# Reading a nanobody interface against a helix-turn-helix protein

The target, a helix-turn-helix protein from Microbacteriaceae: MPRTERALPVDGAPDPWPDVPSEDRLTEIARQFVLRLRDEIGDRSVRSVAAEAGLNHMTVLNVLAGRAWPDLATIGRLELALNADLYTSHSVRDN

The starting nanobody (VHH): QVQLVESGGGLVQAGGSLRLSCAASGRTSDLYEMGWFRRAPGKEREFVATIEVFSSATFYTDSVKGRFTISRDHAKNTVSLQMNSLRPEDTAVYYCAAMTVLSEDDDFSNADYWGQGTRVTVSA

In silico complex, binder last:
Amino acid sequence: MPRTERALPVDGAPDPWPDVPSEDRLTEIARQFVLRLRDEIGDRSVRSVAAEAGLNHMTVLNVLAGRAWPDLATIGRLELALNADLYTSHSVRDN
Amino acid sequence: QVQLVESGGGLVQAGGSLRLSCAASGRTSDLYEMGWFRRAPGKEREFVATIEVFSSATFYTDSVKGRFTISRDHAKNTVSLQMNSLRPEDTAVYYCAAMTVLSEDDDFSNADYWGQGTRVTVSA
Repeated sequence: MPRTERALPVDGAPDPWPDVPSEDRLTEIARQFVLRLRDEIGDRSVRSVAAEAGLNHMTVLNVLAGRAWPDLATIGRLELALNADLYTSHSVRDN
Repeated sequence: QVQLVESGGGLVQAGGSLRLSCAASGRTSDLYEMGWFRRAPGKEREFVATIEVFSSATFYTDSVKGRFTISRDHAKNTVSLQMNSLRPEDTAVYYCAAMTVLSEDDDFSNADYWGQGTRVTVSA
């Protein structure tokens, strides 16, 4: 049997990403992460935040665009660089 | 496929102001940077200003700092360039440009999408 590939966050949410909530709870966790990431980046450049986090610029761009699931190390590097909590499943649990 | 449509060009006297607008349509969710270039008669295209889509960061060429302001309307996928204190040297065709994460090219001077341009003429 072929393995089922996990859909990208952007594929699990209505257009336009990340503006519209998804009914898929895992996708919604990713969408909330992206919203918080955008808010914390604010008026800093994504390129400079990526450099501070020790991440490739395109790695951060693909997460923001919903074209990658961030792994734990990526989440941690961003949270350390931004001095902020980005990940939470709180808002989507018990719905 | 993204289409960019500029508007707002025209004729203005030196010291005046114009506001350019660029509307993006199509698959815009992958765009990460939008901005403006200009080409004066007989000159190469030059960078004017850019704004990141995923942040509020803006960047300007030195000759327009303090006079031009780039802004983005997130809800409408529209980028605007407010041009104040215009000079005859600002006379050019202004082009909207955009970068997509789907391209591996991270150089804004080789943007993935371009508009057709809008003419700005600043008379002395």

The site spans a target loop, Gly42 to Ser45, and nearby helical residues, including hydrophobic Val46, Leu61, Leu64 and Ala65, with several arginines around them. The nanobody's CDR2 meets the loop and the hydrophobic surface, CDR1 touches target Leu61, and CDR3 reaches target Arg47, His57, Leu61, Ala65 and Arg67.

All structures and outcomes here are computed predictions, not laboratory measurements. Each step is compared with the parent, the best design up to that point. Numbering is sequential along each chain rather than by an antibody scheme, and residues are the binder's unless marked as the target's.

## 1. S29I

What does S29I do in CDR1? It ranks lower than the parent and is dropped. Ser29 only grazes target Ala65, and Ile29 finds no lasting partner. The binder shifts: Arg27 gains contact with target Pro16, and Leu31 with target Ala65 and Arg67, but Tyr32 leaves target Leu61, and Ser55 and Ser56 lose their hydrogen bonds to the target loop. Those losses apparently outweigh the gains.

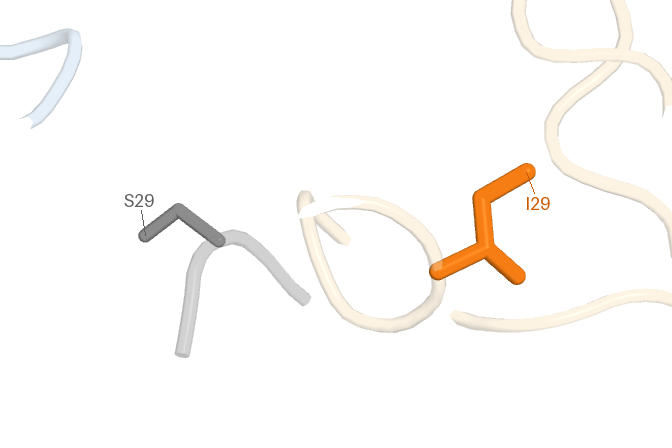
S29I, with the old side chain gray and the new one orange; target residues, blue in close-ups, are too distant to appear here. Here and below, any dashes link polar atoms that lie close in one sampled model; only those that persist from model to model count as bonds in the text.

## 2. S56G

How does S56G fare in CDR2? It is predicted to destabilize the complex greatly, so the parent stays. Ser56 rests against target Asp43 and forms a backbone-to-backbone hydrogen bond with target Gly42. The variant has no reliable pose. Glycine could make the same bond, so lost packing or added flexibility is the likelier cause.

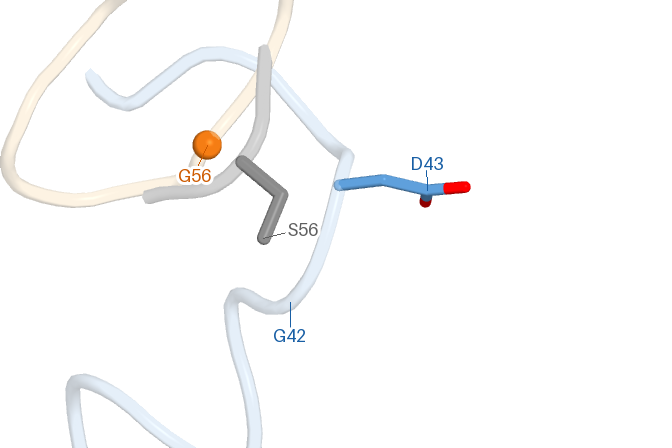
S56G beside target Gly42 and Asp43.

## 3. F54K

What follows from F54K? This replacement is expected to reduce affinity sharply and is discarded. Phe54 in CDR2 lies against target Arg38, Leu61, Leu64 and Ala65, whereas the lysine variant cannot be placed with confidence. A positive charge probably suits neither the hydrophobic patch nor the arginine beside it.

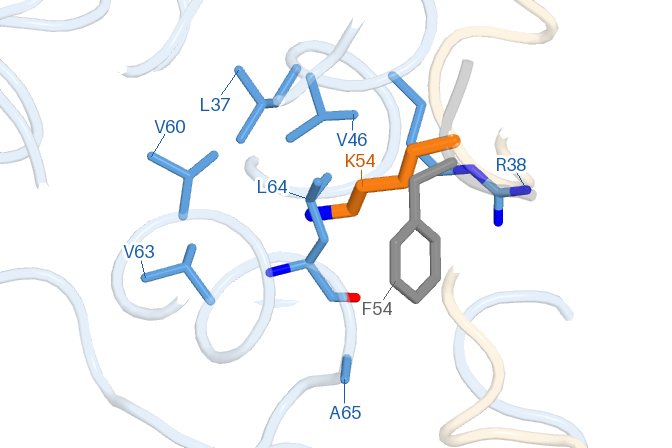
F54K among target residues including Arg38, Val46, Leu64 and Ala65.

## 4. F54V

And F54V, which keeps the position hydrophobic? It ranks far lower, and Phe54 stays. With the ring gone from target Leu64 and its neighbours, no convincing pose emerges. Hydrophobicity alone seems insufficient, since short, branched valine probably cannot cover the same surface.

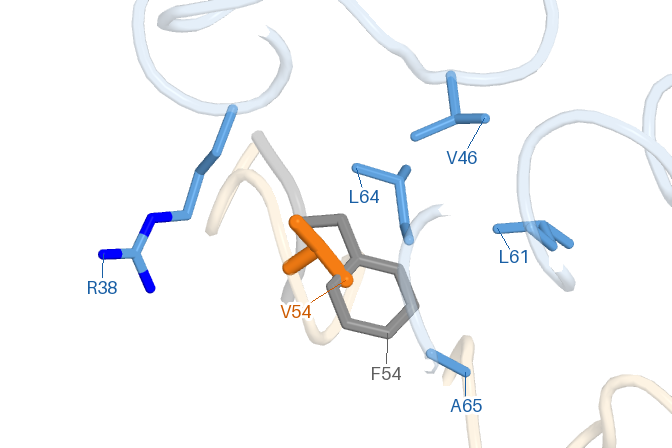
F54V with target Arg38, Val46, Leu61, Leu64 and Ala65.

## 5. L102F/S103V

How does CDR3 respond to L102F/S103V? The pair is predicted to diminish binding severely and is not kept. In the parent, Leu102 leans on target Arg67 and Ser103 just brushes target Met58; the variant's placement is uncertain. Added bulk may disturb the fit, but neither replacement can be blamed individually.

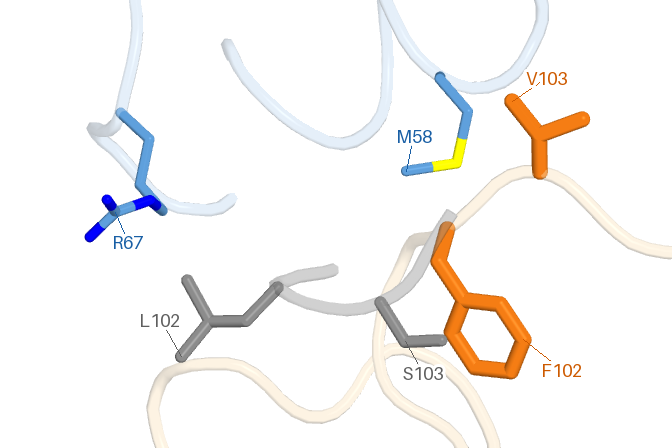
L102F/S103V near target Met58 and Arg67.

## 6. F54P/S55D

What comes of F54P/S55D? It ranks far below the parent and is set aside. The pair removes the Phe54 ring and replaces Ser55, which hydrogen-bonds to the backbone of target Arg44. No dependable pose results. Proline may distort CDR2, and aspartate cannot donate a hydrogen bond as serine's hydroxyl can, so either could contribute.

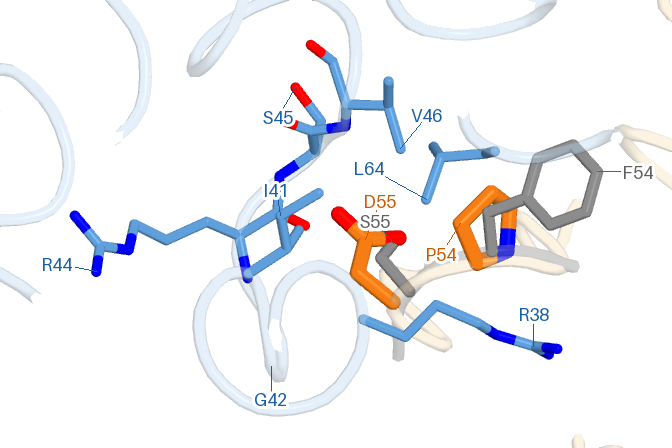
F54P/S55D with target residues including Arg38, Arg44, Val46 and Leu64.

## 7. S56T

What is the effect of S56T? It is expected to enhance affinity, and this design becomes the parent. Thr56 keeps serine's backbone bond to target Gly42 and its packing against target Asp43, while adding hydrogen bonds to the backbone of both. Threonine's extra methyl group may hold the hydroxyl toward the loop, which would also fit the poor showing of glycine.

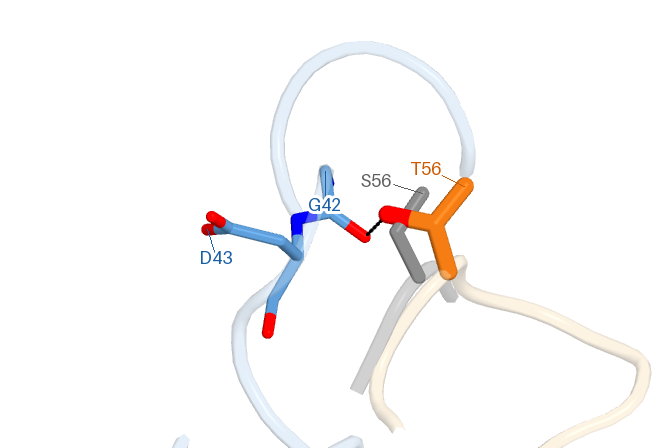
S56T beside target Gly42 and Asp43.

## 8. L102I

Does L102I, an exchange of isomers, matter? It is predicted to diminish binding greatly, so Leu102 stays. Leucine packs against target Arg67, but isoleucine hardly reaches it. The two are alike in size and hydrophobicity, which suggests that shape counts here: branching nearer the backbone may spoil the fit against the arginine.

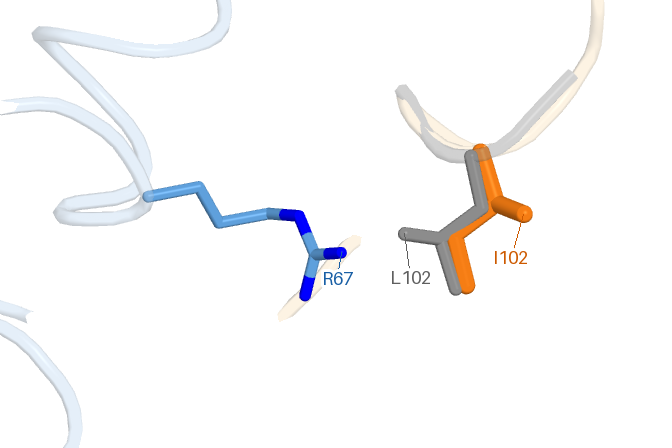
L102I next to target Arg67.

## 9. E52F

How does E52F affect the complex? It is predicted to destabilize it severely and is dropped. Glu52 in CDR2 sits against target Ser45 and Val46 and hydrogen-bonds to the latter's backbone; the variant lacks a trustworthy pose. A carboxylate suits the exposed backbone amides at the start of a helix, and phenylalanine's inability to accept such a bond is a plausible cause.

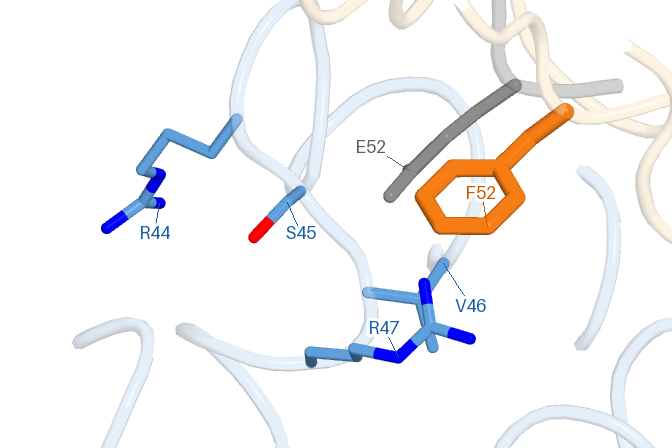
E52F with target Arg44, Ser45, Val46 and Arg47.

## 10. E52F/T56N

What about the combination E52F/T56N? It ranks far lower, leaving the parent in place. It alters both Glu52, bonded to target Val46, and Thr56, bonded to target Gly42 and Asp43, and the binder cannot be reliably positioned. Because E52F alone already does so poorly, little can be learned about Asn56.

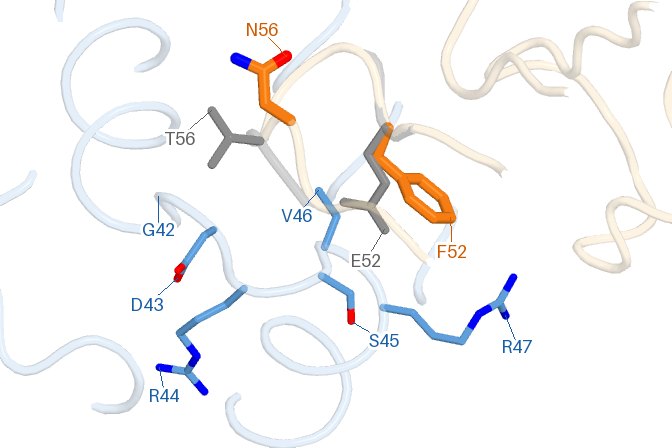
E52F/T56N along target Gly42 to Arg47.

## 11. S103Y

Where does S103Y rank? Far below the parent, so Ser103 is retained. Tyrosine, like serine, only skims target Met58. Elsewhere Glu33 even gains a salt bridge to target Arg47. The contacts do not explain the decline, and they show that a new salt bridge is no guarantee of a higher rank.

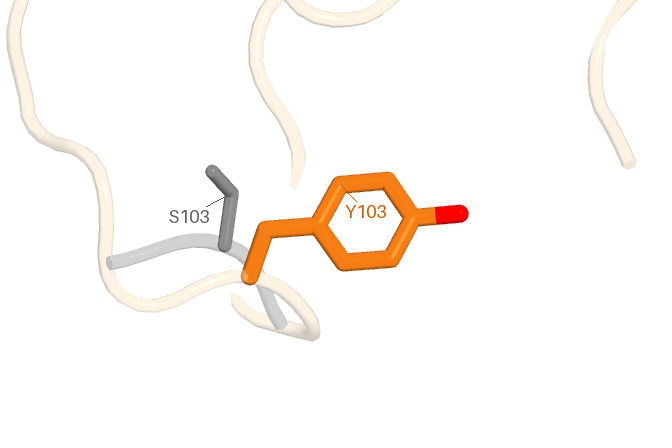
S103Y, with no target residue near enough to be drawn.

## 12. R27H/L102I

What happens with R27H/L102I? The pair is expected to reduce affinity greatly and is discarded. Neither arginine nor histidine at position 27 holds a steady contact, while Ile102 again gives up most of leucine's contact with target Arg67. Step 8 suggests that L102I is enough to account for the result.

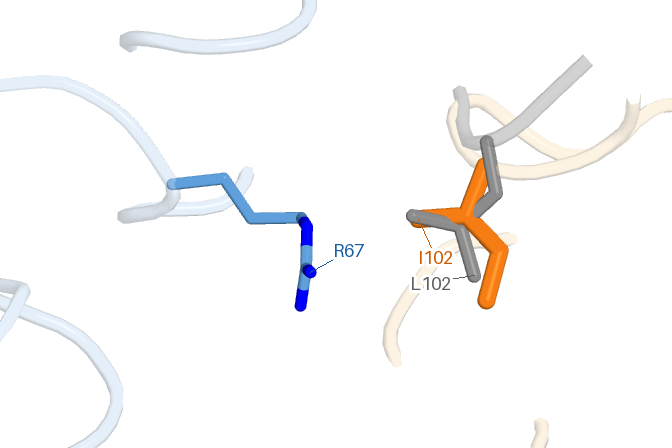
L102I, one of the two replacements, beside target Arg67.

## 13. S55R/S103N

How does S55R/S103N compare with the parent? It ranks far lower and is not carried forward. The parent's Ser55 bonds to the backbone of target Arg44, and Ser103 scarcely meets target Met58; the variant has no clear pose. A long cation may fit badly near target Arg38 and Arg44, though the two replacements are not separated here.

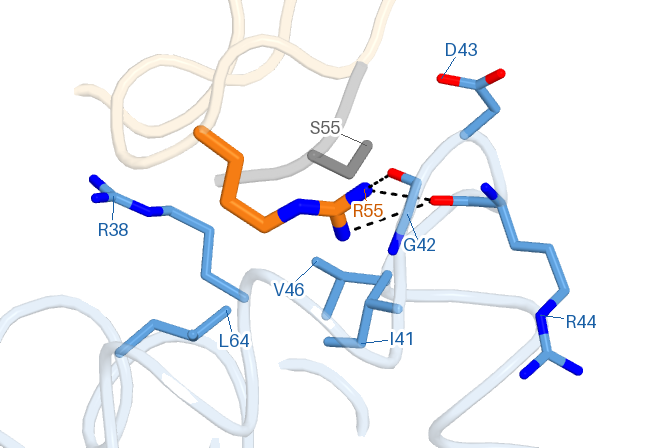
S55R among target residues including Arg38, Ile41, Gly42 and Arg44.

## 14. A57N/D106E

What does A57N/D106E bring? It is predicted to boost binding and becomes the parent. Ala57 merely rests on target Ser45, whereas Asn57 also lies against target Arg44 and hydrogen-bonds to the backbone of target Asp43.

Glu106 keeps aspartate's salt bridge to target Arg47 and hydrogen bond to target His57. It loses a backbone hydrogen bond with that arginine but reaches target Met58, while Phe54 loses contact with target Leu61. The longer polar side chains seem to offer a net gain, though neither can take the credit alone.

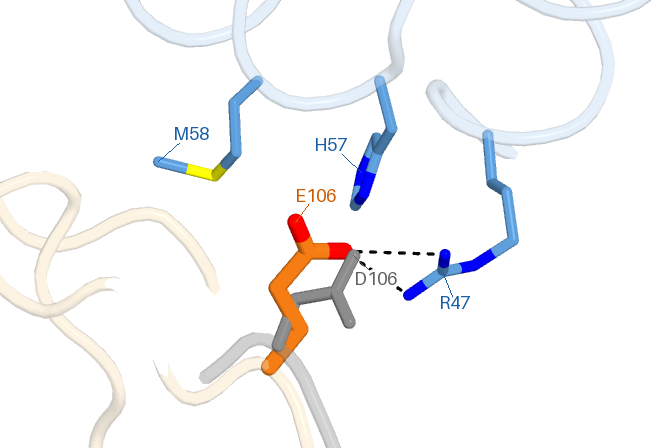
D106E with target Arg47, His57 and Met58.

## 15. F54L/V101D

What results from F54L/V101D? A large predicted destabilization of the complex, so the parent stands. Phe54 now covers target Leu64 and Ala65, and Val101 in CDR3 covers target Leu61 and Ala65. No credible pose is found for the variant. Losing the ring, burying a charge on this nonpolar surface, or both could be responsible.

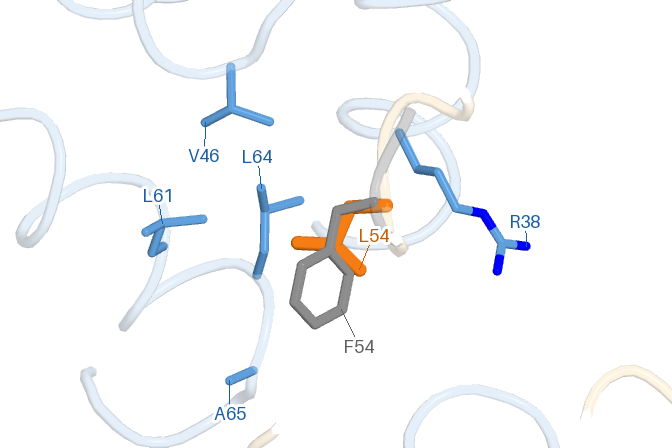
F54L with target Arg38, Val46, Leu61, Leu64 and Ala65.

## 16. E33Q/D105N

What does E33Q/D105N, which turns two acids into amides, do? It is predicted to stabilize the complex, and both replacements pass into the parent. Neither position touches the target steadily before or after, so direct contacts offer no explanation. Removing negative charge might ease repulsion around the binder's acidic CDR3, but that is conjecture.

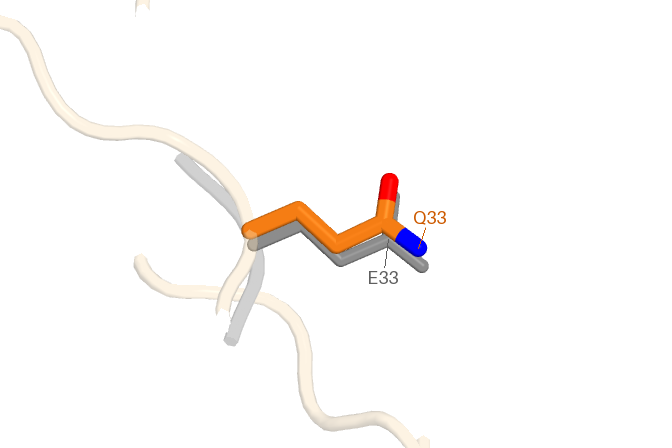
E33Q, with no target residue close enough to appear.

## 17. E52D/V101K

How does E52D/V101K turn out? It is expected to reduce affinity steeply and is dropped. Glu52 bonds to the backbone of target Val46, and Val101 now sits against target Met58, Leu61 and Ala65; the variant's pose is unresolved. Aspartate may be too short for that bond, and lysine may be a poor match for the hydrophobic patch.

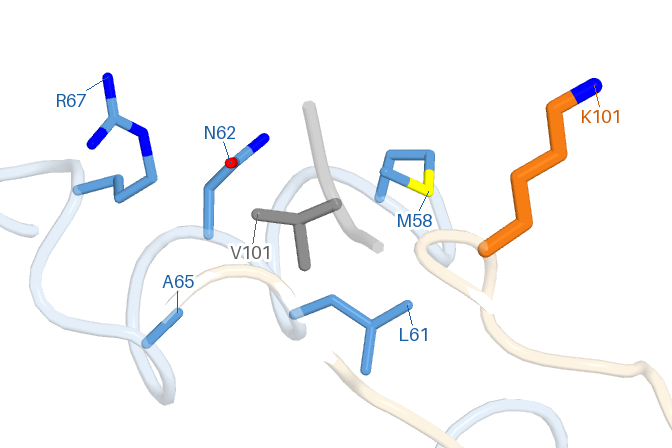
V101K with target Met58, Leu61, Asn62, Ala65 and Arg67.

## 18. Y32T/N57D

Where does Y32T/N57D stand? It ranks far lower, and neither replacement is kept. Tyr32 lies on target Leu61 and Asn57 bonds to the backbone of target Asp43, but the variant cannot be placed with any assurance. Threonine may fall short of the leucine, while aspartate lacks the amide donor and brings its charge near a target acid.

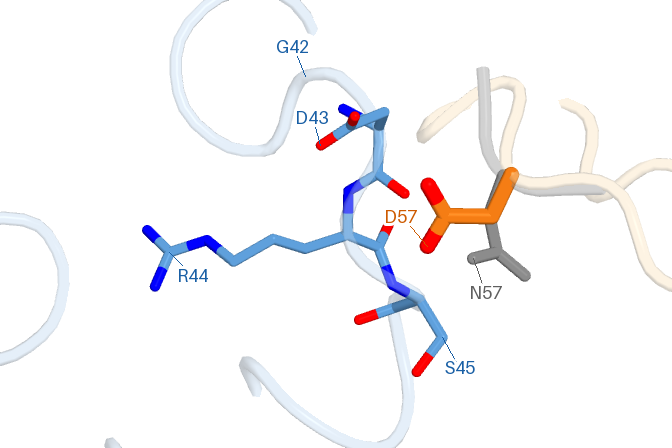
N57D beside target Gly42, Asp43, Arg44 and Ser45.

## 19. S55I

What does S55I do? It is predicted to diminish binding sharply, so Ser55 stays. Serine hydrogen-bonds to the backbone of target Arg44, and with isoleucine no reliable pose remains. A need for a small hydroxyl-bearing side chain would explain this, and also agrees with the paired aspartate and arginine replacements.

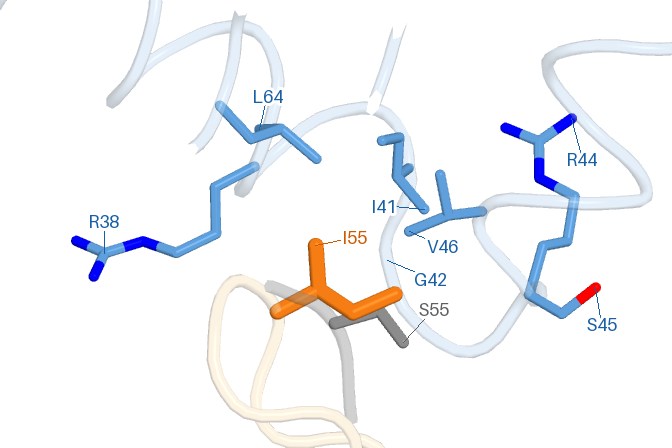
S55I among target residues including Ile41, Gly42, Arg44 and Val46.

## What the predictions favor

The best design comes from step 16, carries E33Q/S56T/A57N/D105N/D106E and ranks far higher than the start.

Its sequence: QVQLVESGGGLVQAGGSLRLSCAASGRTSDLYQMGWFRRAPGKEREFVATIEVFSTNTFYTDSVKGRFTISRDHAKNTVSLQMNSLRPEDTAVYYCAAMTVLSENEDFSNADYWGQGTRVTVSA

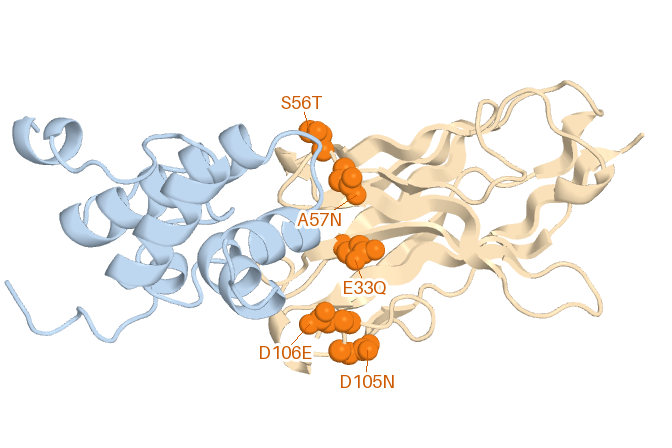
The whole final complex, with the target pale blue, the binder pale orange and side chains that differ from the start as orange spheres.

The predictions favor a polar CDR2 that hydrogen-bonds to the target backbone from Gly42 to Val46: glutamate at 52, serine at 55, threonine at 56 and asparagine at 57. Of the retained replacements, only S56T shows its benefit in isolation.

Alongside this, they favor well-fitted aromatic and aliphatic side chains. Phe54 covers target Leu64 and Ala65, Tyr32 meets target Leu61, Val101 spans target Met58, Leu61 and Ala65, and Leu102 leans on target Arg67.

Acids appear suitable where they have a partner. Glu106 engages target Arg47, His57 and Met58, and in the final model Asp30 forms a salt bridge with target Arg67. At 33 and 105, which lack steady partners, neutral amides are favored as a pair.

The predictions argue against removing the ring at 54, the carboxylate at 52 or the hydroxyls at 55 and 56, and against isoleucine at 29 or tyrosine at 103. Charge at 101 also looks unfavorable, though it appears only alongside other replacements. Even a conservative change needs checking, since leucine to isoleucine at 102 is enough for a large predicted loss of binding.